Reading a nanobody's interface with CheD

The starting design is a 125-residue nanobody (VHH), modelled with its CDR3 loop lying along a strand of the target, the probable chemoreceptor glutamine deamidase CheD from Bacteria division CPR2.

Target: MESIEVGMGKLYIAEAPLTLSTSGIGSCIAVCLWSQATKIGGLAHVMLPKRPEGLANLTECDLRYSDVSIHLMVRELESRGVAKSGLIAKIVGGASMFPGLQARSQQMGQKNIEAVKQILEELKIPLSASEIGGTAGRAVSFDIANGIVTVRMTI

Starting nanobody: DVQLVESGGGLVQPGGSLRLSCAASGRTLSRYATGWFRQAPGKEREFVVAIRWGDNTYDAVSLEGRFTISRDNAKNTVYLQINSLRPEDTAVYYCASERVIFSIDPPFEGDYAYWGQGTLVTVSS

The two are predicted to dock like this:
Amino acid sequence: MESIEVGMGKLYIAEAPLTLSTSGIGSCIAVCLWSQATKIGGLAHVMLPKRPEGLANLTECDLRYSDVSIHLMVRELESRGVAKSGLIAKIVGGASMFPGLQARSQQMGQKNIEAVKQILEELKIPLSASEIGGTAGRAVSFDIANGIVTVRMTI
Amino acid sequence: DVQLVESGGGLVQPGGSLRLSCAASGRTLSRYATGWFRQAPGKEREFVVAIRWGDNTYDAVSLEGRFTISRDNAKNTVYLQINSLRPEDTAVYYCASERVIFSIDPPFEGDYAYWGQGTLVTVSS
């Protein structure tokens, strides 16, 4: 089964039977969108919550931000005939990698989780599964043929 | 199985023009990015030009706009028009197709998993 790696701040959309993978997920979020009807899906590896309002024009194409990446992924799916109403989401990540000493690191994972959930709710894309929070790093494999997301913990 | 077959190569004089074709089977080229690459003897393969979704095209700046890509969706074929040919354009020209239907990466960094066998272009002085 073919697999392709989606790096930090990157975004790919593929058809079955390709598998999209990403690793090194600490406080970042892997956002998987899937269409059962078309067997098309996308994976975005987002690093930051929503863009600050005062910086929106300066960061319009900055795919490190969850709002930039998720909106782009939905737009590109729709342009290829994938109905937004047929999408489901699965998300992985948002860990606190350095608890106790790095409050900003713990806050970033939680801020990313909250931002991604809010964006999906605003887009009316149901979150059908998640593996979020905690203190473990993760790797993800997203099988486009069946929509199954496999999570491996890196302790 | 995805197959890409290049044709149209040959011997041409400096200053001439040539059109290469890349016919595909096993996938619809309008849904995937297609690129042209070339490899001169003793050199690494290099990016020439690509076409992506929506007929967006991308070329290598060093080639000074002499290379133009186009697509005929009815024939499932991509073309490379080469103008103002120079001896340094002598190479085997390959077409290739990306594995994904969308990538944020620039086309010269794309994941081209499917390749044709190549067609030789010789520019003789």

Numbering runs sequentially along each chain, without an antibody scheme. The binder's I101, F102 and I104 form backbone hydrogen bonds with the target's I13 and L11, and its D105 meets the target's K10 and Y12. From CDR1, R31 and Y32 reach the target's E15, while W53 in CDR2 rests against the target's S79 and R80.

Every structure and every effect on binding here comes from computation, not experiment. Mutations are all in the binder, and each variant is compared with the baseline, the best design up to that point.

1. Suppose we swap in Y32→H. Would that be an upgrade for binding? No, a predicted downgrade. Tyrosine lies against the target's E15 and hydrogen-bonds to it, whereas the shorter histidine only grazes it, probably for lack of reach. The binder's W53 also loses its hydrogen bond to the target's S79.

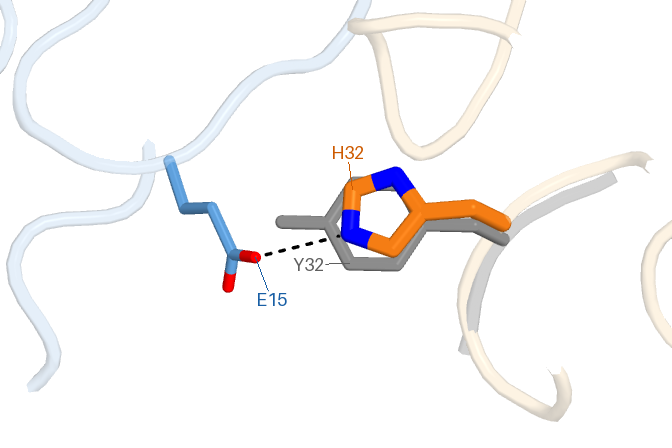
Y32→H beside the target's E15, with the old side chain gray, the new one orange and target residues blue. Only one of the repeated predictions is pictured each time, with dashes for its possible hydrogen bonds; a bond that most other predictions lack is treated as absent in the text.

2. Does D105→L make the binder hold the target better? No, predicted binding is far worse. Aspartate forms a salt bridge with the target's K10 and a hydrogen bond with its Y12. Leucine's side chain can make neither, which may be why the variant cannot be placed reliably.

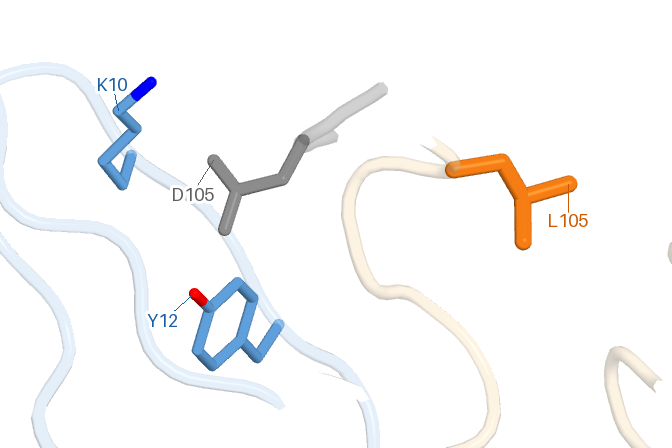
D105→L laid onto the earlier design's pose, with the target's K10 and Y12.

3. Does D105→E disrupt association with the target? Yes, severely, in the prediction, and no dependable pose emerges. Glutamate keeps the negative charge but adds a carbon. Meeting the target's K10 and Y12 together therefore seems to require aspartate's length as well as its charge.

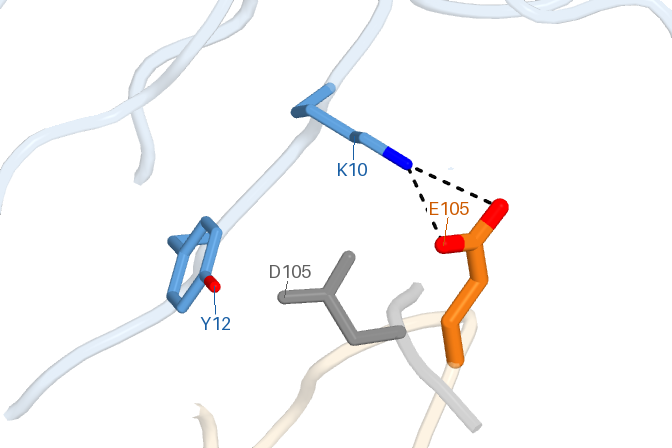
D105→E with the target's K10 and Y12.

4. Is the interaction likely to be reinforced by R99→L/F102→G/I104→A? No, it is predicted to be badly undermined, leaving the pose uncertain. In the baseline, R99 contacts the target's E2 and I4, F102 its L11, I13, E76 and R80, and I104 its K10 and L63. Glycine removes a broadly engaged ring and loosens the backbone, but no single mutation can be blamed.

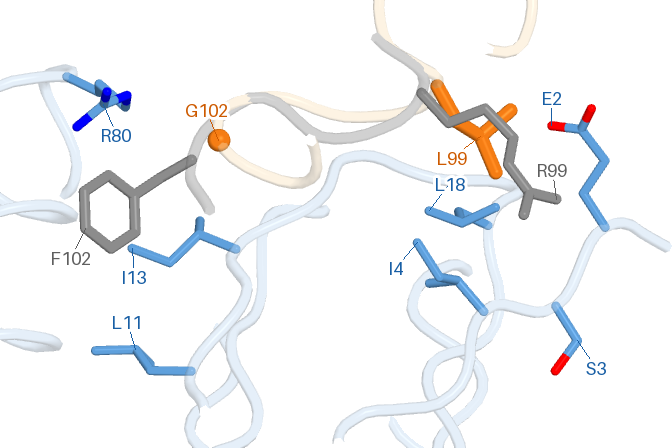
F102→G and R99→L laid onto the earlier design's pose, with target residues including E2, I4, L11, I13 and R80.

5. Is I101→L/S103→L/Y114→F an improvement over the baseline? No, it is a large computed step backward, without a trustworthy pose. I101 fits among the target's I13, A14, E15, I40 and R80, S103 sits against its Y12, and Y114 just brushes its E2. Altered branching at 101 or added bulk at 103 could upset the strand pairing, though their effects are not separated.

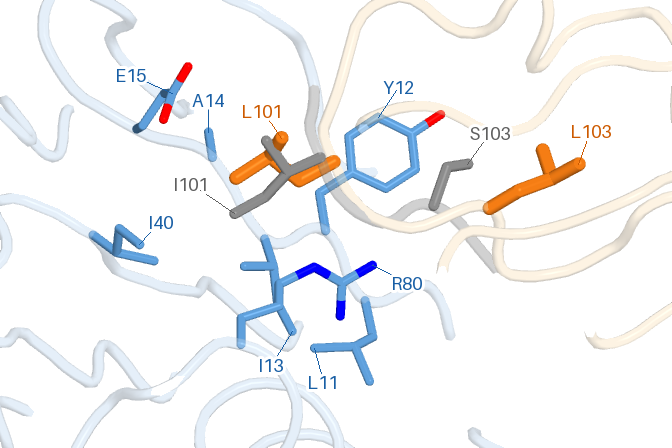
I101→L and S103→L with target residues including Y12, I13, A14, I40 and R80.

6. Would swapping in R31→Y be an upgrade? No, the prediction is a steep downgrade. Arginine forms a salt bridge with the target's E15, while neutral tyrosine makes only a glancing contact with its R80. The lost charge pair is the likely cause.

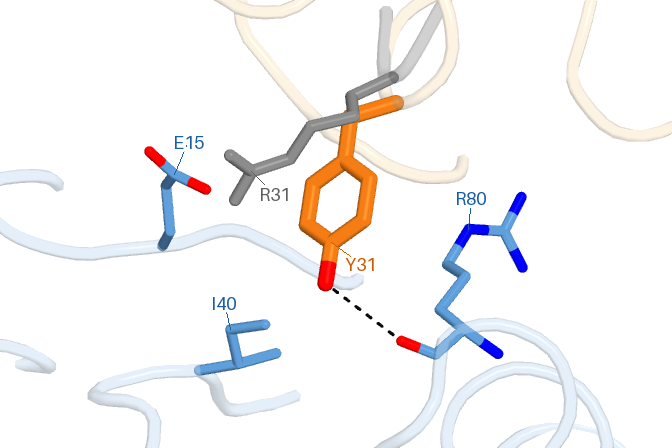
R31→Y with the target's E15, I40 and R80.

7. Does I101→V make the binder bind better? No, it is expected to bind far worse, and its placement becomes unreliable. Valine keeps isoleucine's branch near the backbone but is one carbon smaller. That carbon may be needed to fill the space by the target's I13, A14 and I40.

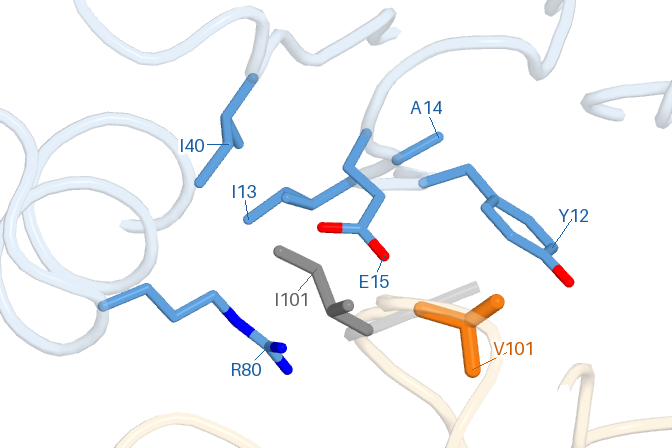
I101→V with target residues including I13, A14, E15, I40 and R80.

8. Does Y32→L/D105→K/Y114→F disrupt association? Yes, modelled association suffers greatly, and no firm pose is found. Leucine cannot repeat Y32's hydrogen bond to the target's E15, and lysine puts a positive charge where aspartate paired with the target's K10. Both are plausible causes, given the earlier single mutations at these positions. Y114 had little contact to lose.

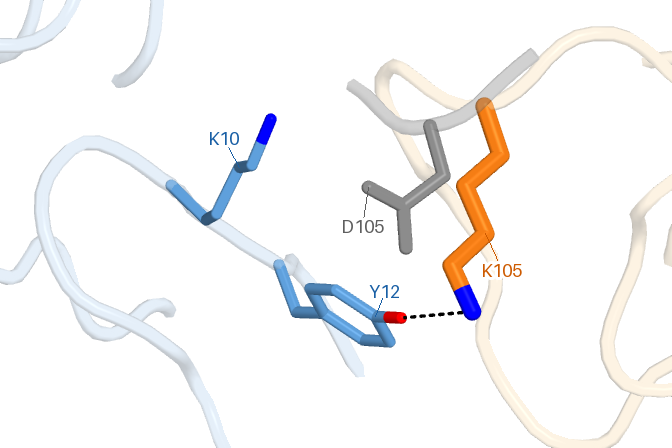
D105→K with the target's K10 and Y12.

9. Is V100→I likely to reinforce the interaction? No, it is predicted to undermine it. Valine lightly touches the target's I4, I13, A14 and L18. The larger isoleucine settles against the target's Y12, but the binder's D105 stops nestling against that ring. In this setting, the new contact may come at the expense of an existing one.

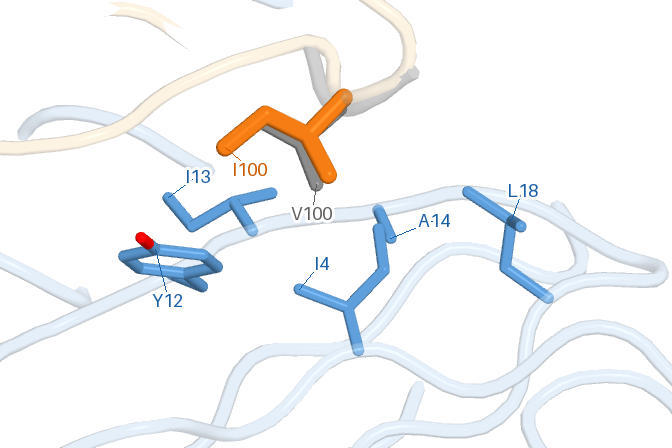
V100→I with the target's I4, Y12, I13, A14 and L18.

10. Does W53→E improve on the baseline? No, it is a computed step backward. Tryptophan rests on the target's S79 and R80 and hydrogen-bonds to S79. Glutamate keeps contact with R80 but comes close to the target's E76, where like charges probably repel. The binder's D105 again loses its close fit against the target's Y12.

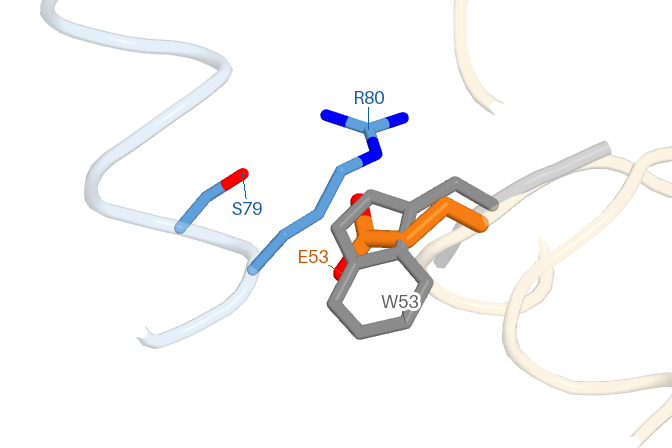
W53→E with the target's S79 and R80.

11. Suppose we introduce R99→N/V100→I/Y114→G. Would that be an upgrade? Yes, a predicted upgrade, and this variant becomes the baseline. N99 only skims the target's E2 and L18, and G114 has no lasting contact, but I100 now lies against both I4 and Y12 of the target. The binder's F102 gains contact with the target's L72, and D105 fits closer to its K10. In exchange, W53 loses its hydrogen bond to the target's S79, and I101 eases away from its E15 and I40. Since V100→I alone fared worse, the smaller residues at 99 and 114 may let the loop accommodate it, though credit belongs to the set.

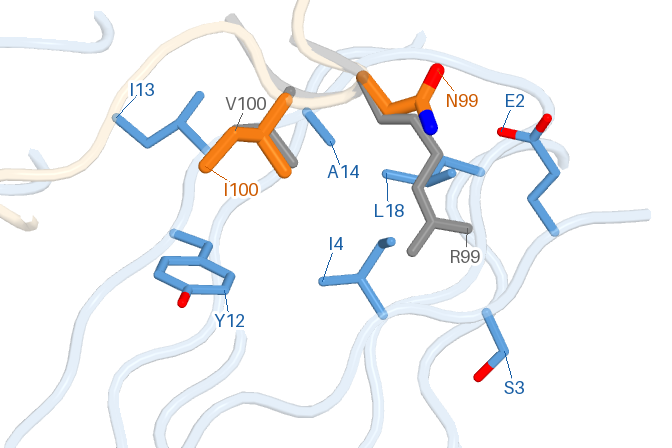
V100→I and R99→N with target residues including E2, I4, Y12 and L18.

12. Does I100→F give better binding? No, predicted binding falls sharply. Phenylalanine contacts the target's I4 and Y12 just as isoleucine does, and the binder's I101 even regains the target's I40. The contacts do not explain this result.

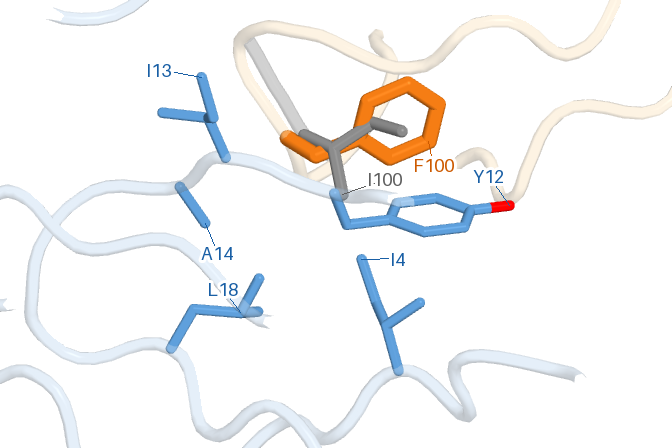
I100→F with the target's I4, Y12, I13, A14 and L18.

13. Does N99→R/S103→M/D105→Q disrupt association? Yes, the computed disruption is large, and the pose is left in doubt. Arginine restores bulk near the target's E2, methionine enlarges the residue against its Y12, and glutamine removes the charge that pairs with its K10. The change at 105 is a natural suspect, but it is not isolated here.

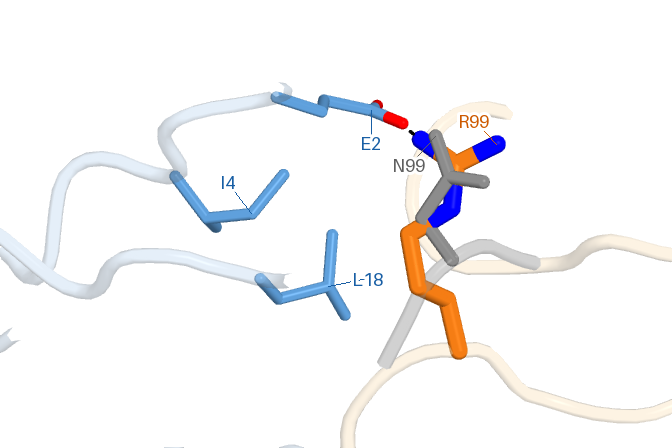
N99→R with the target's E2, I4 and L18.

14. Is R31→H/I101→L/F102→L likely to reinforce the interaction? No, it is expected to weaken it greatly, and the complex cannot be modelled with confidence. Histidine, shorter and mostly neutral, is a poor substitute in the salt bridge with the target's E15. The leucines stay hydrophobic but reshape both residues that bond to the backbone of the target's I13. Any of these could contribute.

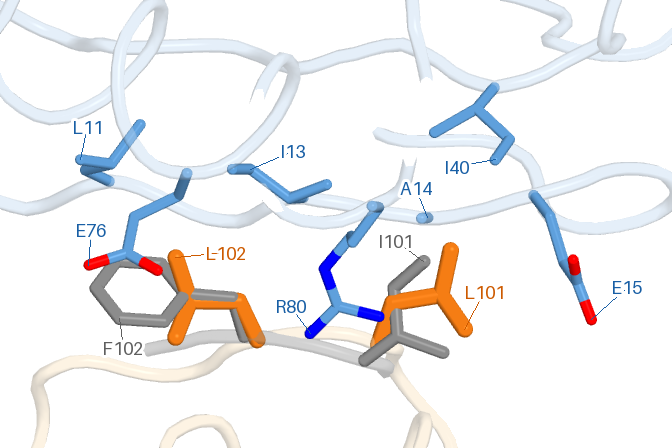
I101→L and F102→L with target residues including L11, I13, I40, E76 and R80.

15. Is I104→S an improvement over the baseline? Yes, a predicted improvement, and it is carried forward. In the baseline, isoleucine simply leans on the target's L63. Serine restores the backbone pairing with the target's L11 seen in the starting design and adds a side-chain hydrogen bond to that same backbone. The binder's I101 regains the target's I40, while I100 loses its I4. A small hydroxyl-bearing residue seems to suit this strand edge, where backbone groups are available for bonding.

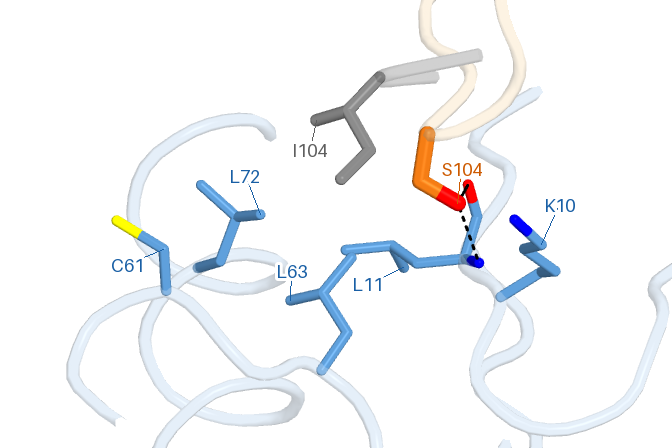
I104→S with target residues including K10, L11 and L63.

16. Would swapping in F102→N be an upgrade? No, it is a major predicted downgrade, with no settled pose. Phenylalanine spans the target's strand residues L11 and I13 and its helix residues L72, E76 and R80. Small, polar asparagine probably cannot cover that partly hydrophobic surface.

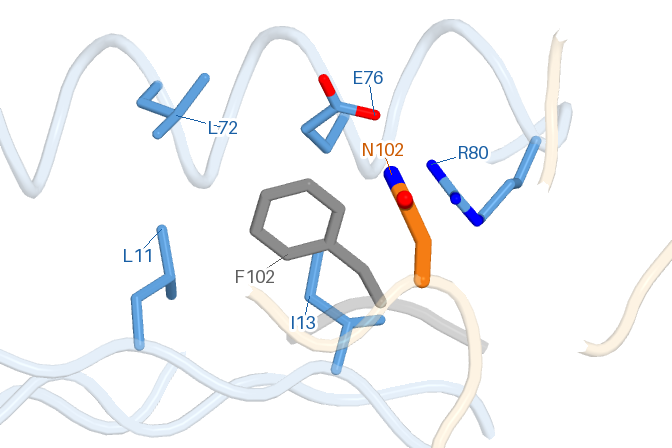
F102→N laid onto the earlier design's pose, with the target's L11, I13, L72, E76 and R80.

The best design overall is variant 15, carrying R99→N/V100→I/I104→S/Y114→G. Its predicted binding is far better than the starting design's, and its interface is modelled with confidence.

Final nanobody: DVQLVESGGGLVQPGGSLRLSCAASGRTLSRYATGWFRQAPGKEREFVVAIRWGDNTYDAVSLEGRFTISRDNAKNTVYLQINSLRPEDTAVYYCASENIIFSSDPPFEGDYAGWGQGTLVTVSS

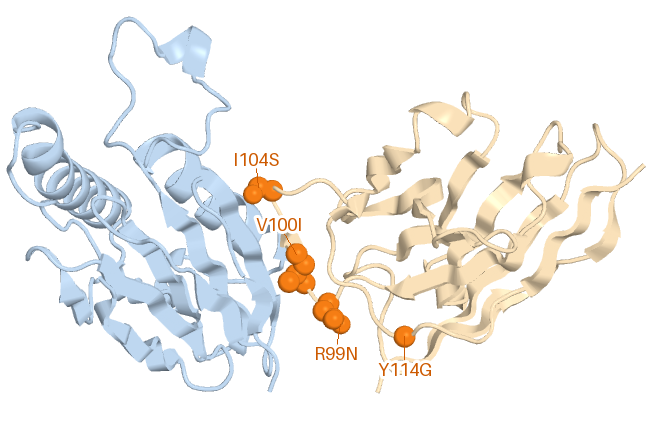
The whole final complex, with the target pale blue, the binder pale orange and side chains that differ from the start as orange spheres.

For this target, the predictions favor a CDR3 that pairs its backbone with the target's L11 and I13. The binder's I101 and F102 form the hydrophobic core, with isoleucine reaching the target's I40 and phenylalanine bridging strand and helix. Serine at 104 bonds to the strand's edge, and aspartate at 105 suits the target's K10 and Y12 in both charge and length. In CDR1, the predictions favor positively charged R31 and hydrogen-bonding Y32, both engaging the target's E15. Isoleucine at 100 is favored only in the company of N99 and G114.

They argue against shrinking the binder's residues 101 or 102, replacing its D105 even with glutamate, giving up its bonds to the target's E15, putting phenylalanine at 100, or placing a negative charge at 53 near the target's E76. Larger residues at 103 fared badly too, but only alongside other mutations, so the case for keeping serine there is less certain.